User: This site on a MoaD/ThiS family protein from a prokaryotic dsDNA virus mixes small hydrophobic side chains with glycine-rich loops and a few charges. How does a helical minibinder grip a surface like that?

The target: MANTRTIRWLAGGGFVDKEVTSLTVAQLRAELEISSNADIAVNGTNVADTHELTDGSVVAAVQNNKSGGCQ

The starting binder: SPELEESKRELLELLRELVDVMGPNAPIMRRLYVQIAYENGERYSVRNLIEVVEIFAAFARVAVRDNPERRRRLRRLERRIRRAIRRARRRLQ

Predicted complex (target, then binder):
């Protein structure tokens, strides 16, 4: 039986509760198709891909700040 | 609706102030604020911004708990947040 958890995911217009099977941020990137260019905030902190997810984690993908870079 | 647009602007300003009170050790939160306010801002309803502000306030409480000066700033900000949310909810009726 799959071990799932519910996260609060910041979609493009607010937070939604999302049930996920991912154990780590790395797995979450694949499950939610999050770009490798995005940084992941969990509970307000930038985290590494090895970070473990728990029920109630507040998760957002934050685009890399490349808009300030050269073309 | 001009009242709801006013509430949206108020909530976005309070969100910025929440990020400011968290301090320099939360740079990802400022980047997230910019994404919410400027890159996706038209997509956020007043109702959704209320939720975002409440979530950021919870992060701020954790972020400042070992800094008495920032805790005092946050308590003052939270009073303003409660008033703004109450107004916004009334306008949503």
């Amino acid at each position: 039986m799959a071990n799932t958890r519910t996260i609060r995911w910041l979609a493009g217009g607010g937070f939604v509760d999302k049930e996920v099977t991912s154990l780590t941020v790395a797995q979450l990137r694949a499950e939610l198709e999050i770009s490798s260019n995005a940084d992941i905030a969990v509970n307000g902190t930038n985290v590494a891909d090895t970070h473990e997810l728990t029920d109630g984690s507040v998760v957002a993908a934050v685009q890399n700040n490349k808009s300030g870079g050269c073309q | 609706s001009p009242e709801l647009e006013e509430s949206k602007r108020e909530l976005l300003e309070l969100l910025r102030e929440l990020v400011d009170v968290m301090g320099p050790n939360a740079p990802i939160m400022r980047r997230l604020y910019v994404q919410i306010a400027y890159e996706n801002g038209e997509r956020y309803s007043v109702r959704n911004l209320i939720e975002v502000v409440e979530i950021f306030a919870a992060f701020a409480r954790v972020a400042v708990r070992d800094n008495p000066e920032r805790r005092r700033r946050l308590r003052r900000l939270e009073r303003r947040i409660r008033r703004a949310i109450r107004r916004a909810r009334r306008r949503l009726q």

Advisor: Much of what it must recognize is backbone. Binder helix 2 lies across target L10, A41 and A60 through Q63, while helix 3 meets target R8, F15 and V58. Both also reach the loops holding target G13 and G44. Every structure and outcome here is computed, with no experimental confirmation.

User: How do the binder mutations I28K, M29V and I36R together affect the thermodynamic favourability of binding?

Advisor: It is predicted to drop sharply. Binder I28 originally rests against target A41, T45, N46 and V62, M29 against G44, and I36 against L10. The variant has no reliable placement on the target. Putting charges into hydrophobic contacts is a plausible cause, though no single mutation can be blamed.

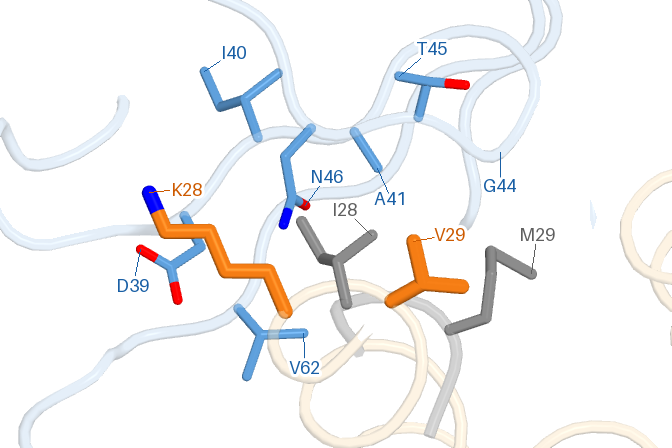
I28K and M29V near target A41, G44 and V62, with old side chains gray, new ones orange and target residues blue. Only one of the repeated predictions is pictured each time, with dashes for its possible hydrogen bonds; a bond that most other predictions lack is treated as absent in the text.

User: Do V46P and N67D make the binder less effective?

Advisor: No, it is predicted to bind better, and this design becomes the incumbent, the best so far, on which further mutations are made. Neither position, 46 in helix 3 or 67 in a loop, touches the target consistently before or after, so contacts do not explain the gain.

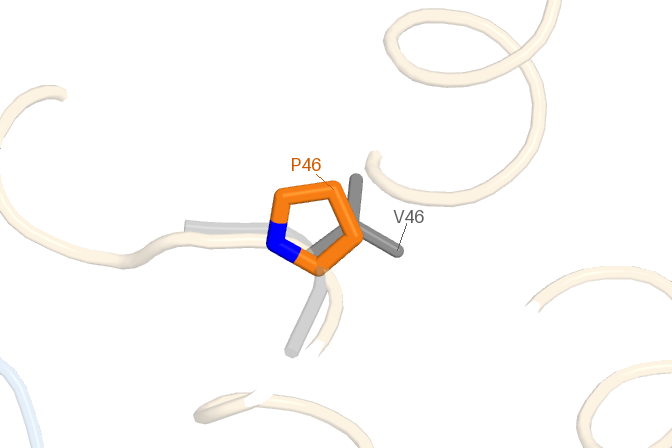
V46P, with no target residue close enough to draw.

User: Should M29F go into the affinity-maturation round?

Advisor: No, predicted binding suffers badly. Binder M29 lies against target G44, and with phenylalanine the complex becomes uncertain. Glycine has no side chain, so a flexible methionine may settle against that backbone where a rigid ring cannot.

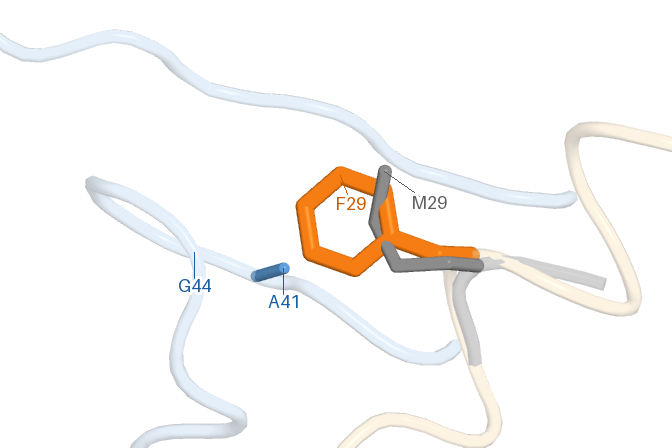
M29F beside target A41 and G44.

User: Does Q35I reduce affinity?

Advisor: Yes, predicted affinity falls. Binder Q35 hydrogen-bonds to the backbone of target A61 and Q63. Isoleucine touches V62 but cannot make those bonds, and binder L32 and Y44 both lose target L10. The amide probably satisfies the exposed strand and helps position helix 2.

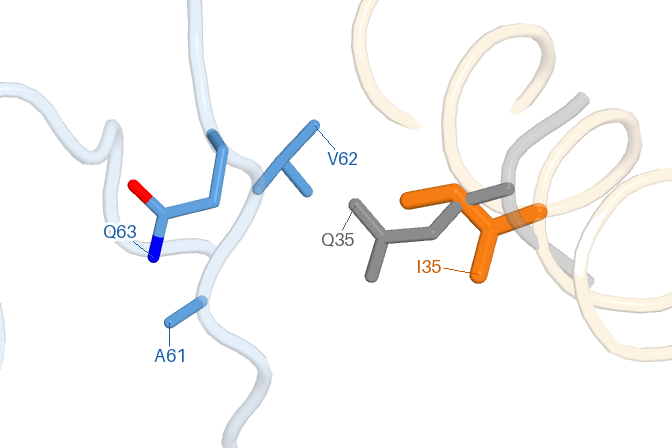
Q35I beside target A61, V62 and Q63.

User: How does a design with A26S, R43Y and V52N stack up against the incumbent?

Advisor: Far behind in predicted binding. Binder position 26 loses its faint contact with target G44, while Y43 still meets G12. Position 52 trades contact with target F15 for a hydrogen bond to the G13 backbone. Binder I36 and Y44 also lose target L10, and Y44 loses G12. The new bond apparently cannot repay the lost packing, but the mutations are not separated.

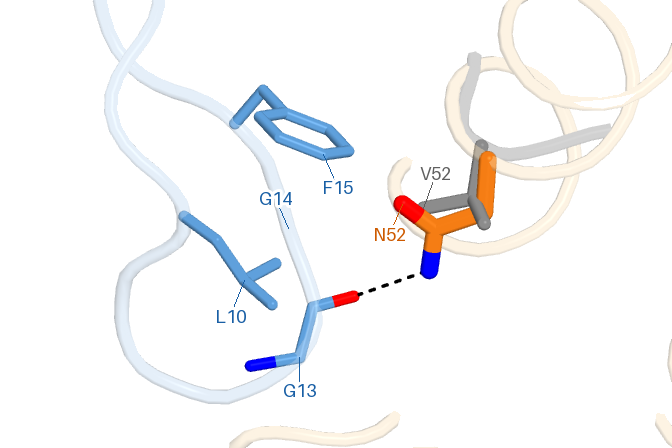
V52N near target L10, G13 and F15.

User: Claim: the F59V variant and the incumbent bind about equally. True or false?

Advisor: False; the variant is predicted to bind worse. Binder F59, in helix 3, spans target N43, G44 and V58. Valine keeps N43 and G44 but appears too short to reach V58, and binder I55 picking up that contact does not make up the difference.

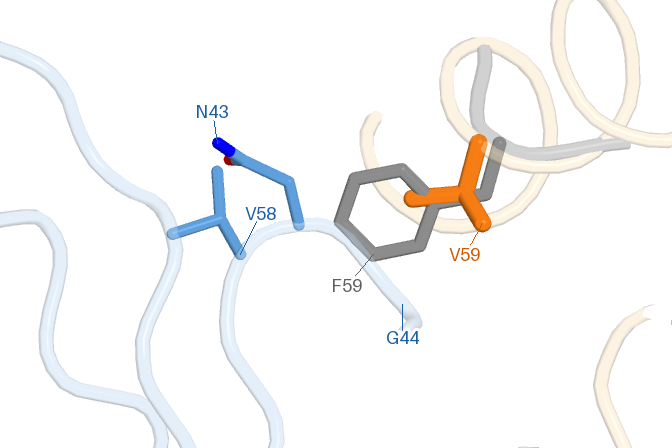
F59V facing target N43, G44 and V58.

User: What do R43Y and N48Q do to the favourability of binding?

Advisor: It goes down in the prediction. Binder R43 sits against target G12, whereas tyrosine only grazes G12 and G13. Q48 keeps the hydrogen bond that the incumbent's N48 makes to the G13 backbone and also leans on that glycine. Binder Y44, however, loses target L10 and G12, suggesting a poorer fit around this loop.

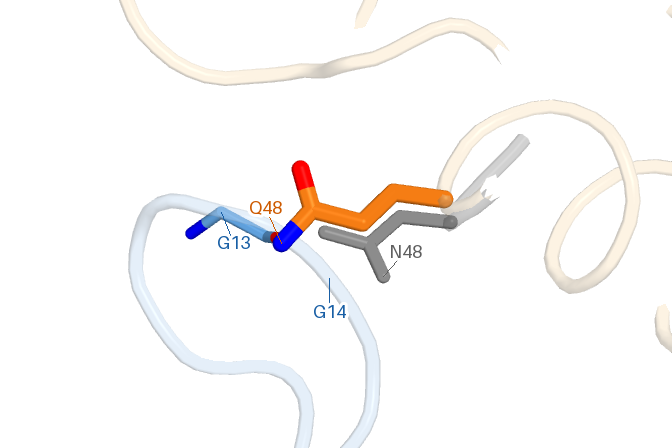
N48Q beside target G13 and G14.

User: Do L32R, Q35F and R43E leave the binder less effective?

Advisor: Yes, predicted binding is much weaker. In the incumbent, binder L32 covers target L10, A60 and V62, Q35 bonds to the strand backbone, and R43 meets G12. The variant finds no dependable binding mode. Phenylalanine cannot replace the amide's hydrogen bonds and arginine may crowd the hydrophobic patch, but their shares are unknown.

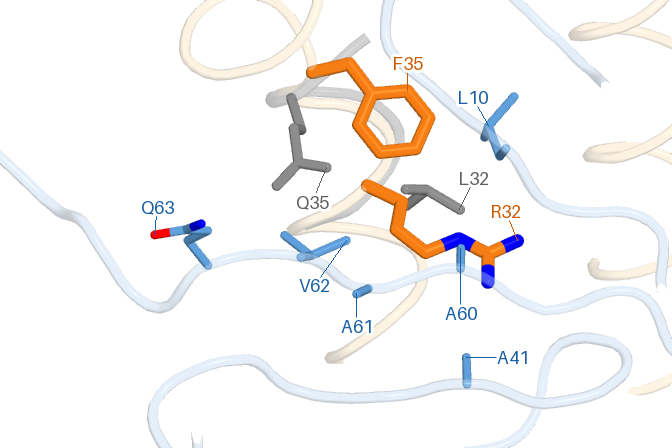
L32R and Q35F near target L10 and A60 through Q63.

User: Do I28S, L32F and V52A belong in the maturation round?

Advisor: No, they are predicted to undermine binding severely. The original binder residues cover target A41 and V62, L10 and A60, and F15, respectively. With two shrunk and one enlarged, no credible complex emerges, perhaps because the surfaces no longer match.

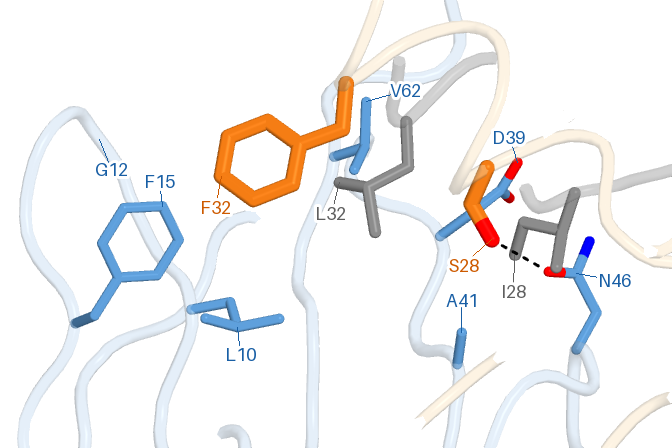
I28S and L32F near target L10, A41, N46 and V62.

User: Do L32E, I55Y and F59V reduce affinity?

Advisor: No, predicted affinity is about steady, and the incumbent stays. Binder E32 retains only target V62, Y55 keeps F15 while exchanging R8 for V58, and V59 retains only G44. Binder I36 and Y44 lose target L10. Meanwhile, binder R31 and Y44 gain hydrogen bonds to the backbone of target V62 and G13, respectively, and binder N48 meets G14. Since F59V alone is unfavourable, this rearrangement may be compensating.

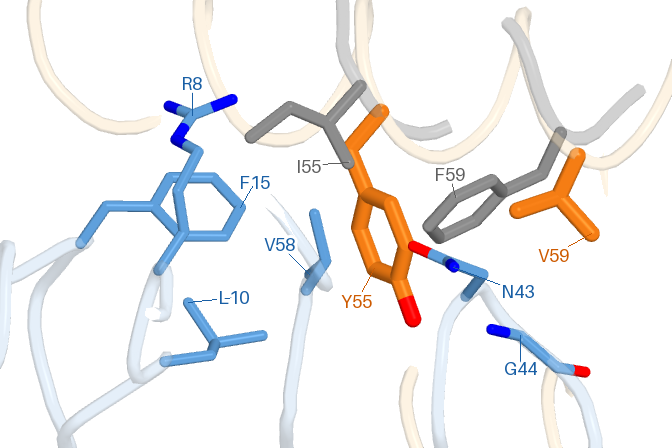
I55Y and F59V near target R8, F15, G44 and V58.

User: How does Y44F compare with the incumbent?

Advisor: Roughly level in predicted binding, so it is not carried forward. In this binder loop, either ring lies against target L10, G12, G13 and G14. The hydroxyl appears dispensable.

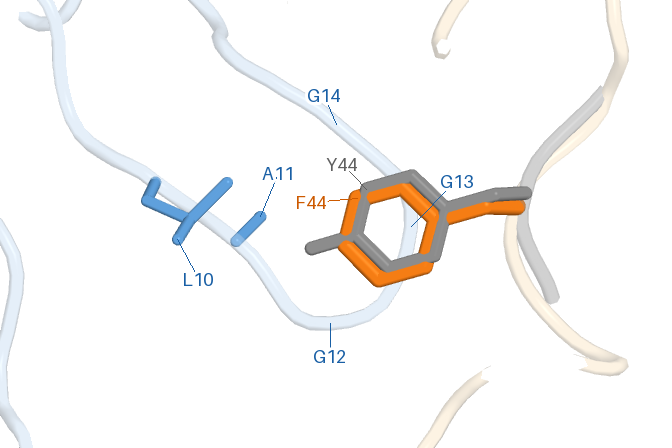
Y44F against target L10 and G12 through G14.

User: True or false: L32F alone binds about as well as the incumbent?

Advisor: False; it is predicted to bind far worse. Leucine fits against target L10, A60 and V62, while phenylalanine leaves the docking unresolved. Both are hydrophobic, so the ring's bulk or shape is the likely problem.

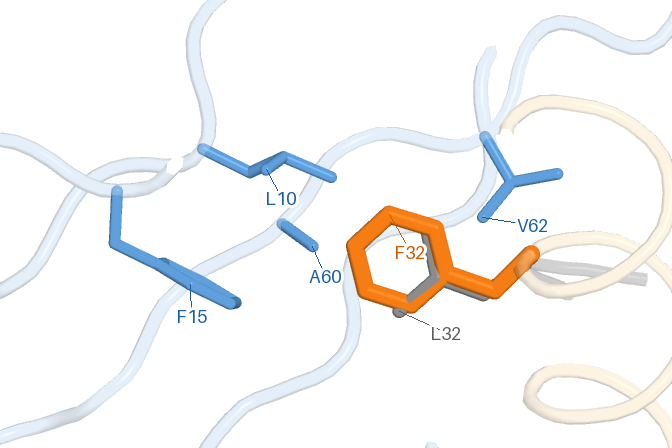
L32F near target L10, A60 and V62.

User: How does L32Q affect the favourability of binding?

Advisor: It falls steeply in the prediction, with no trustworthy arrangement to replace leucine's contacts with target L10, A60 and V62. Burying an amide there could be costly. Yet glutamate was tolerated alongside I55Y and F59V, so polarity alone cannot explain it, and the rest of the interface probably matters.

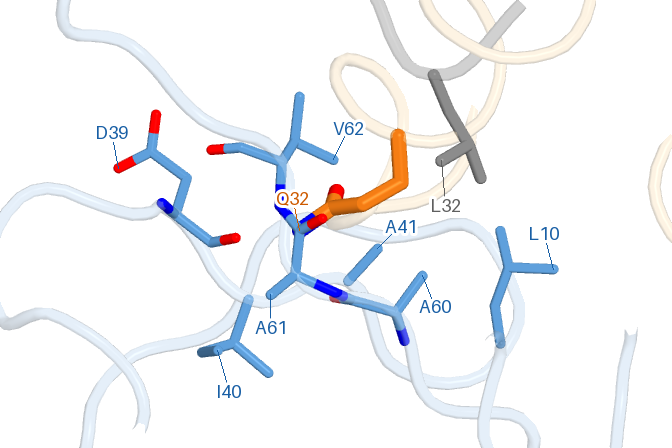
L32Q laid onto the earlier design's pose, near target L10, A60 and V62.

User: Do R43Y and E51Y make the binder less effective?

Advisor: Yes, it is predicted to bind less well. Y43 again only brushes target G12 and G13. Binder E51 forms a salt bridge with target R8; tyrosine substitutes a hydrogen bond and touches F15, while binder I55 loses R8. Giving up the charge pair may hurt, but R43Y has appeared only in losing designs and could also be responsible.

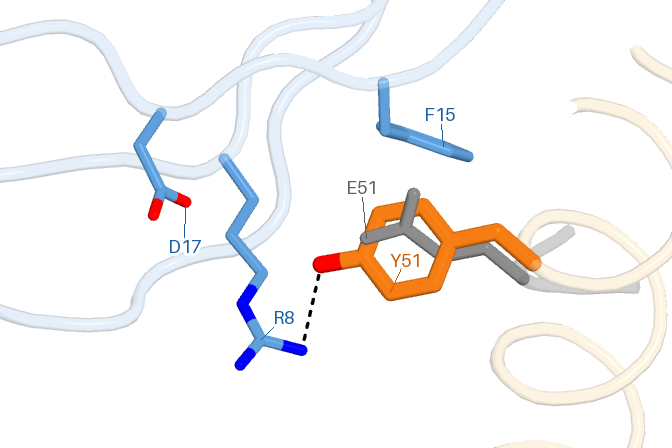
E51Y near target R8, F15 and D17.

User: Should I28E and F59T go into the maturation round?

Advisor: No, the predicted loss is large, and the binder cannot be placed with any certainty. Its I28 and F59 normally flank the target's N43 to N46 loop, also touching V62 and V58. Both replacements are more polar, and glutamate might be repelled by nearby target D39, though neither is examined alone.

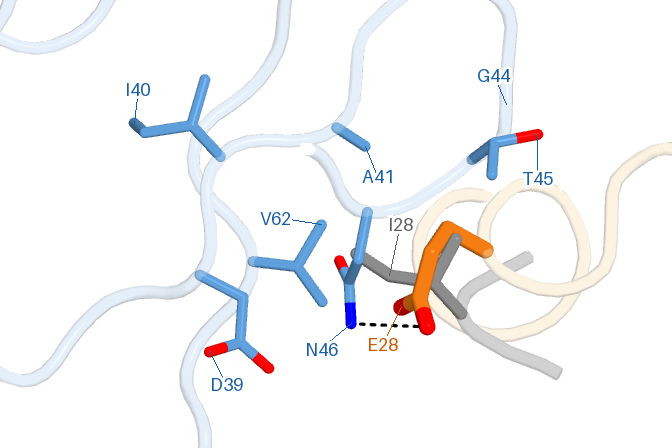
I28E near target D39, A41, N46 and V62.

User: Does F59L reduce affinity?

Advisor: No, predicted affinity rises, making this the incumbent. Leucine gives up target G44 but keeps N43 and, unlike valine, V58. Binder I28 gains target D39, I55 gains V58 and F56 gains F15, while Y44 loses G12. Leucine seems long enough to reach V58 yet compact enough to let its neighbours close in.

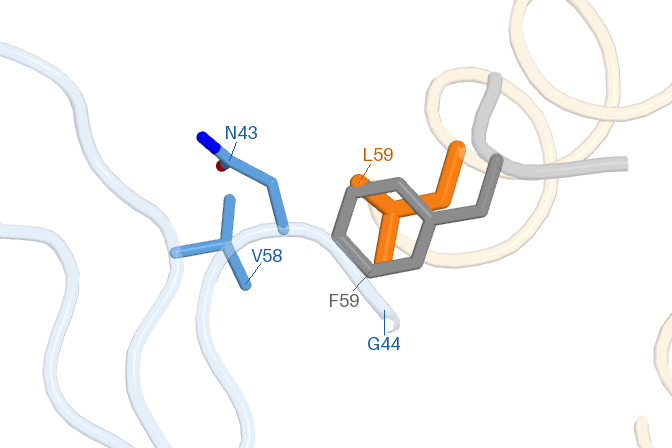
F59L facing target N43, G44 and V58.

User: Where does a design with A26V, E42D and A58E stand against the incumbent?

Advisor: Ahead in predicted binding, so all three are kept. Binder V26 skims target T45 as well as the G44 that alanine skimmed, and position 42 has no stable contact either way. Binder position 58, previously out of contact, now forms a salt bridge with target R8, while I55 loses R8. That charge pair is the likeliest contributor, though it is not isolated.

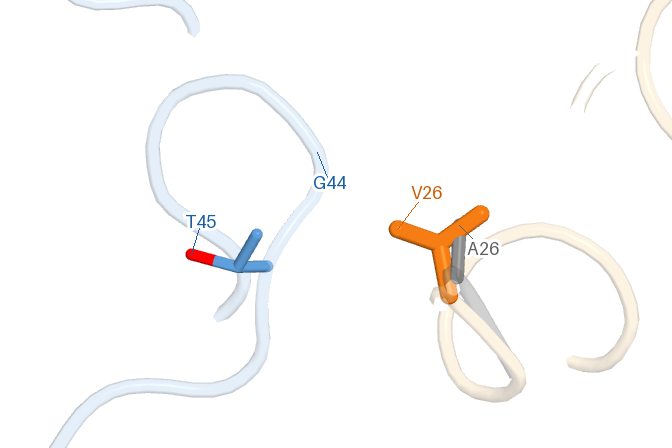
A26V beside target G44 and T45.

User: Claim: a design with M29Y and N48Q binds about as well as the incumbent. True or false?

Advisor: False; predicted binding is far worse. Binder M29 meets target G44 and N48 bonds to the G13 backbone, but the variant has no well-defined bound position. The result echoes M29F, pointing to the ring, although N48Q may contribute.

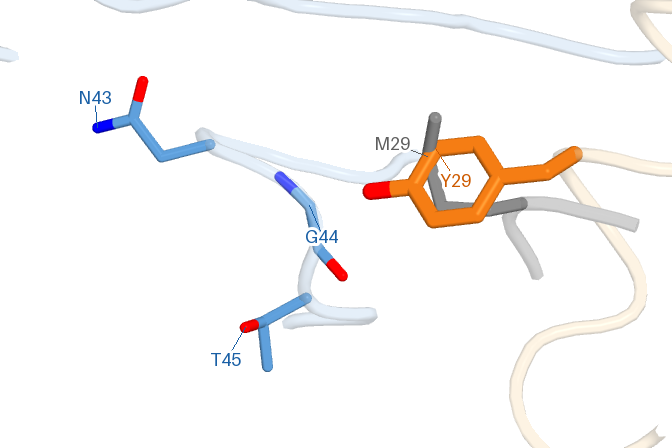
M29Y near target N43, G44 and T45.

User: Which design is best overall?

Advisor: The one carrying A26V, E42D, V46P, A58E, F59L and N67D. It is predicted to bind far better than the start, with a confidently modelled interface.

Its sequence: SPELEESKRELLELLRELVDVMGPNVPIMRRLYVQIAYENGDRYSPRNLIEVVEIFAELARVAVRDDPERRRRLRRLERRIRRAIRRARRRLQ

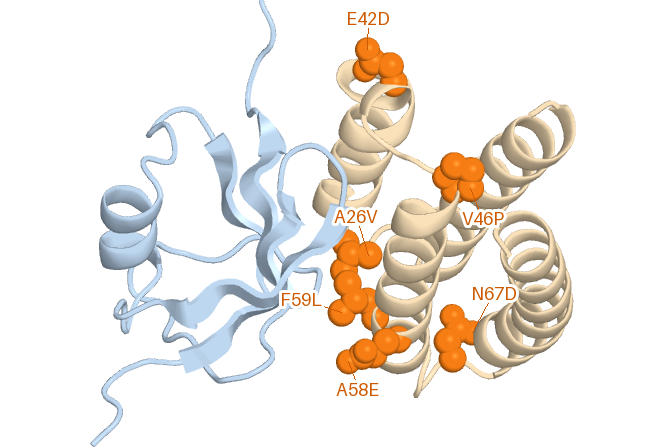
The final complex, with the target pale blue, the binder pale orange and side chains that differ from the start as orange spheres.

User: What does this target want from a binder?

Advisor: The predictions favor closely fitted, nonaromatic hydrophobic side chains on helix 2: binder I28 against target A41 and V62, M29 against G44, and L32 against L10, A60 and V62, with I36 also on L10. Beside them, binder Q35 supplies an amide for the strand backbone, and R31 pairs with target D39.

At the target's G12 to G14 loop, they favor keeping binder R43 and N48, with either tyrosine or phenylalanine at 44. On helix 3, binder V52 and I55 cover target F15, leucine at 59 reaches V58, and glutamate at 58 pairs with R8. Support for individual residues is weaker where they change only in combination or, like R31, never change.

The predictions argue against rings at binder 29 or 32, losing the amide at 35, and lone swaps to glutamine at 32 or valine at 59. More tentatively, they disfavor polar or charged residues at 28 and tyrosine at 43.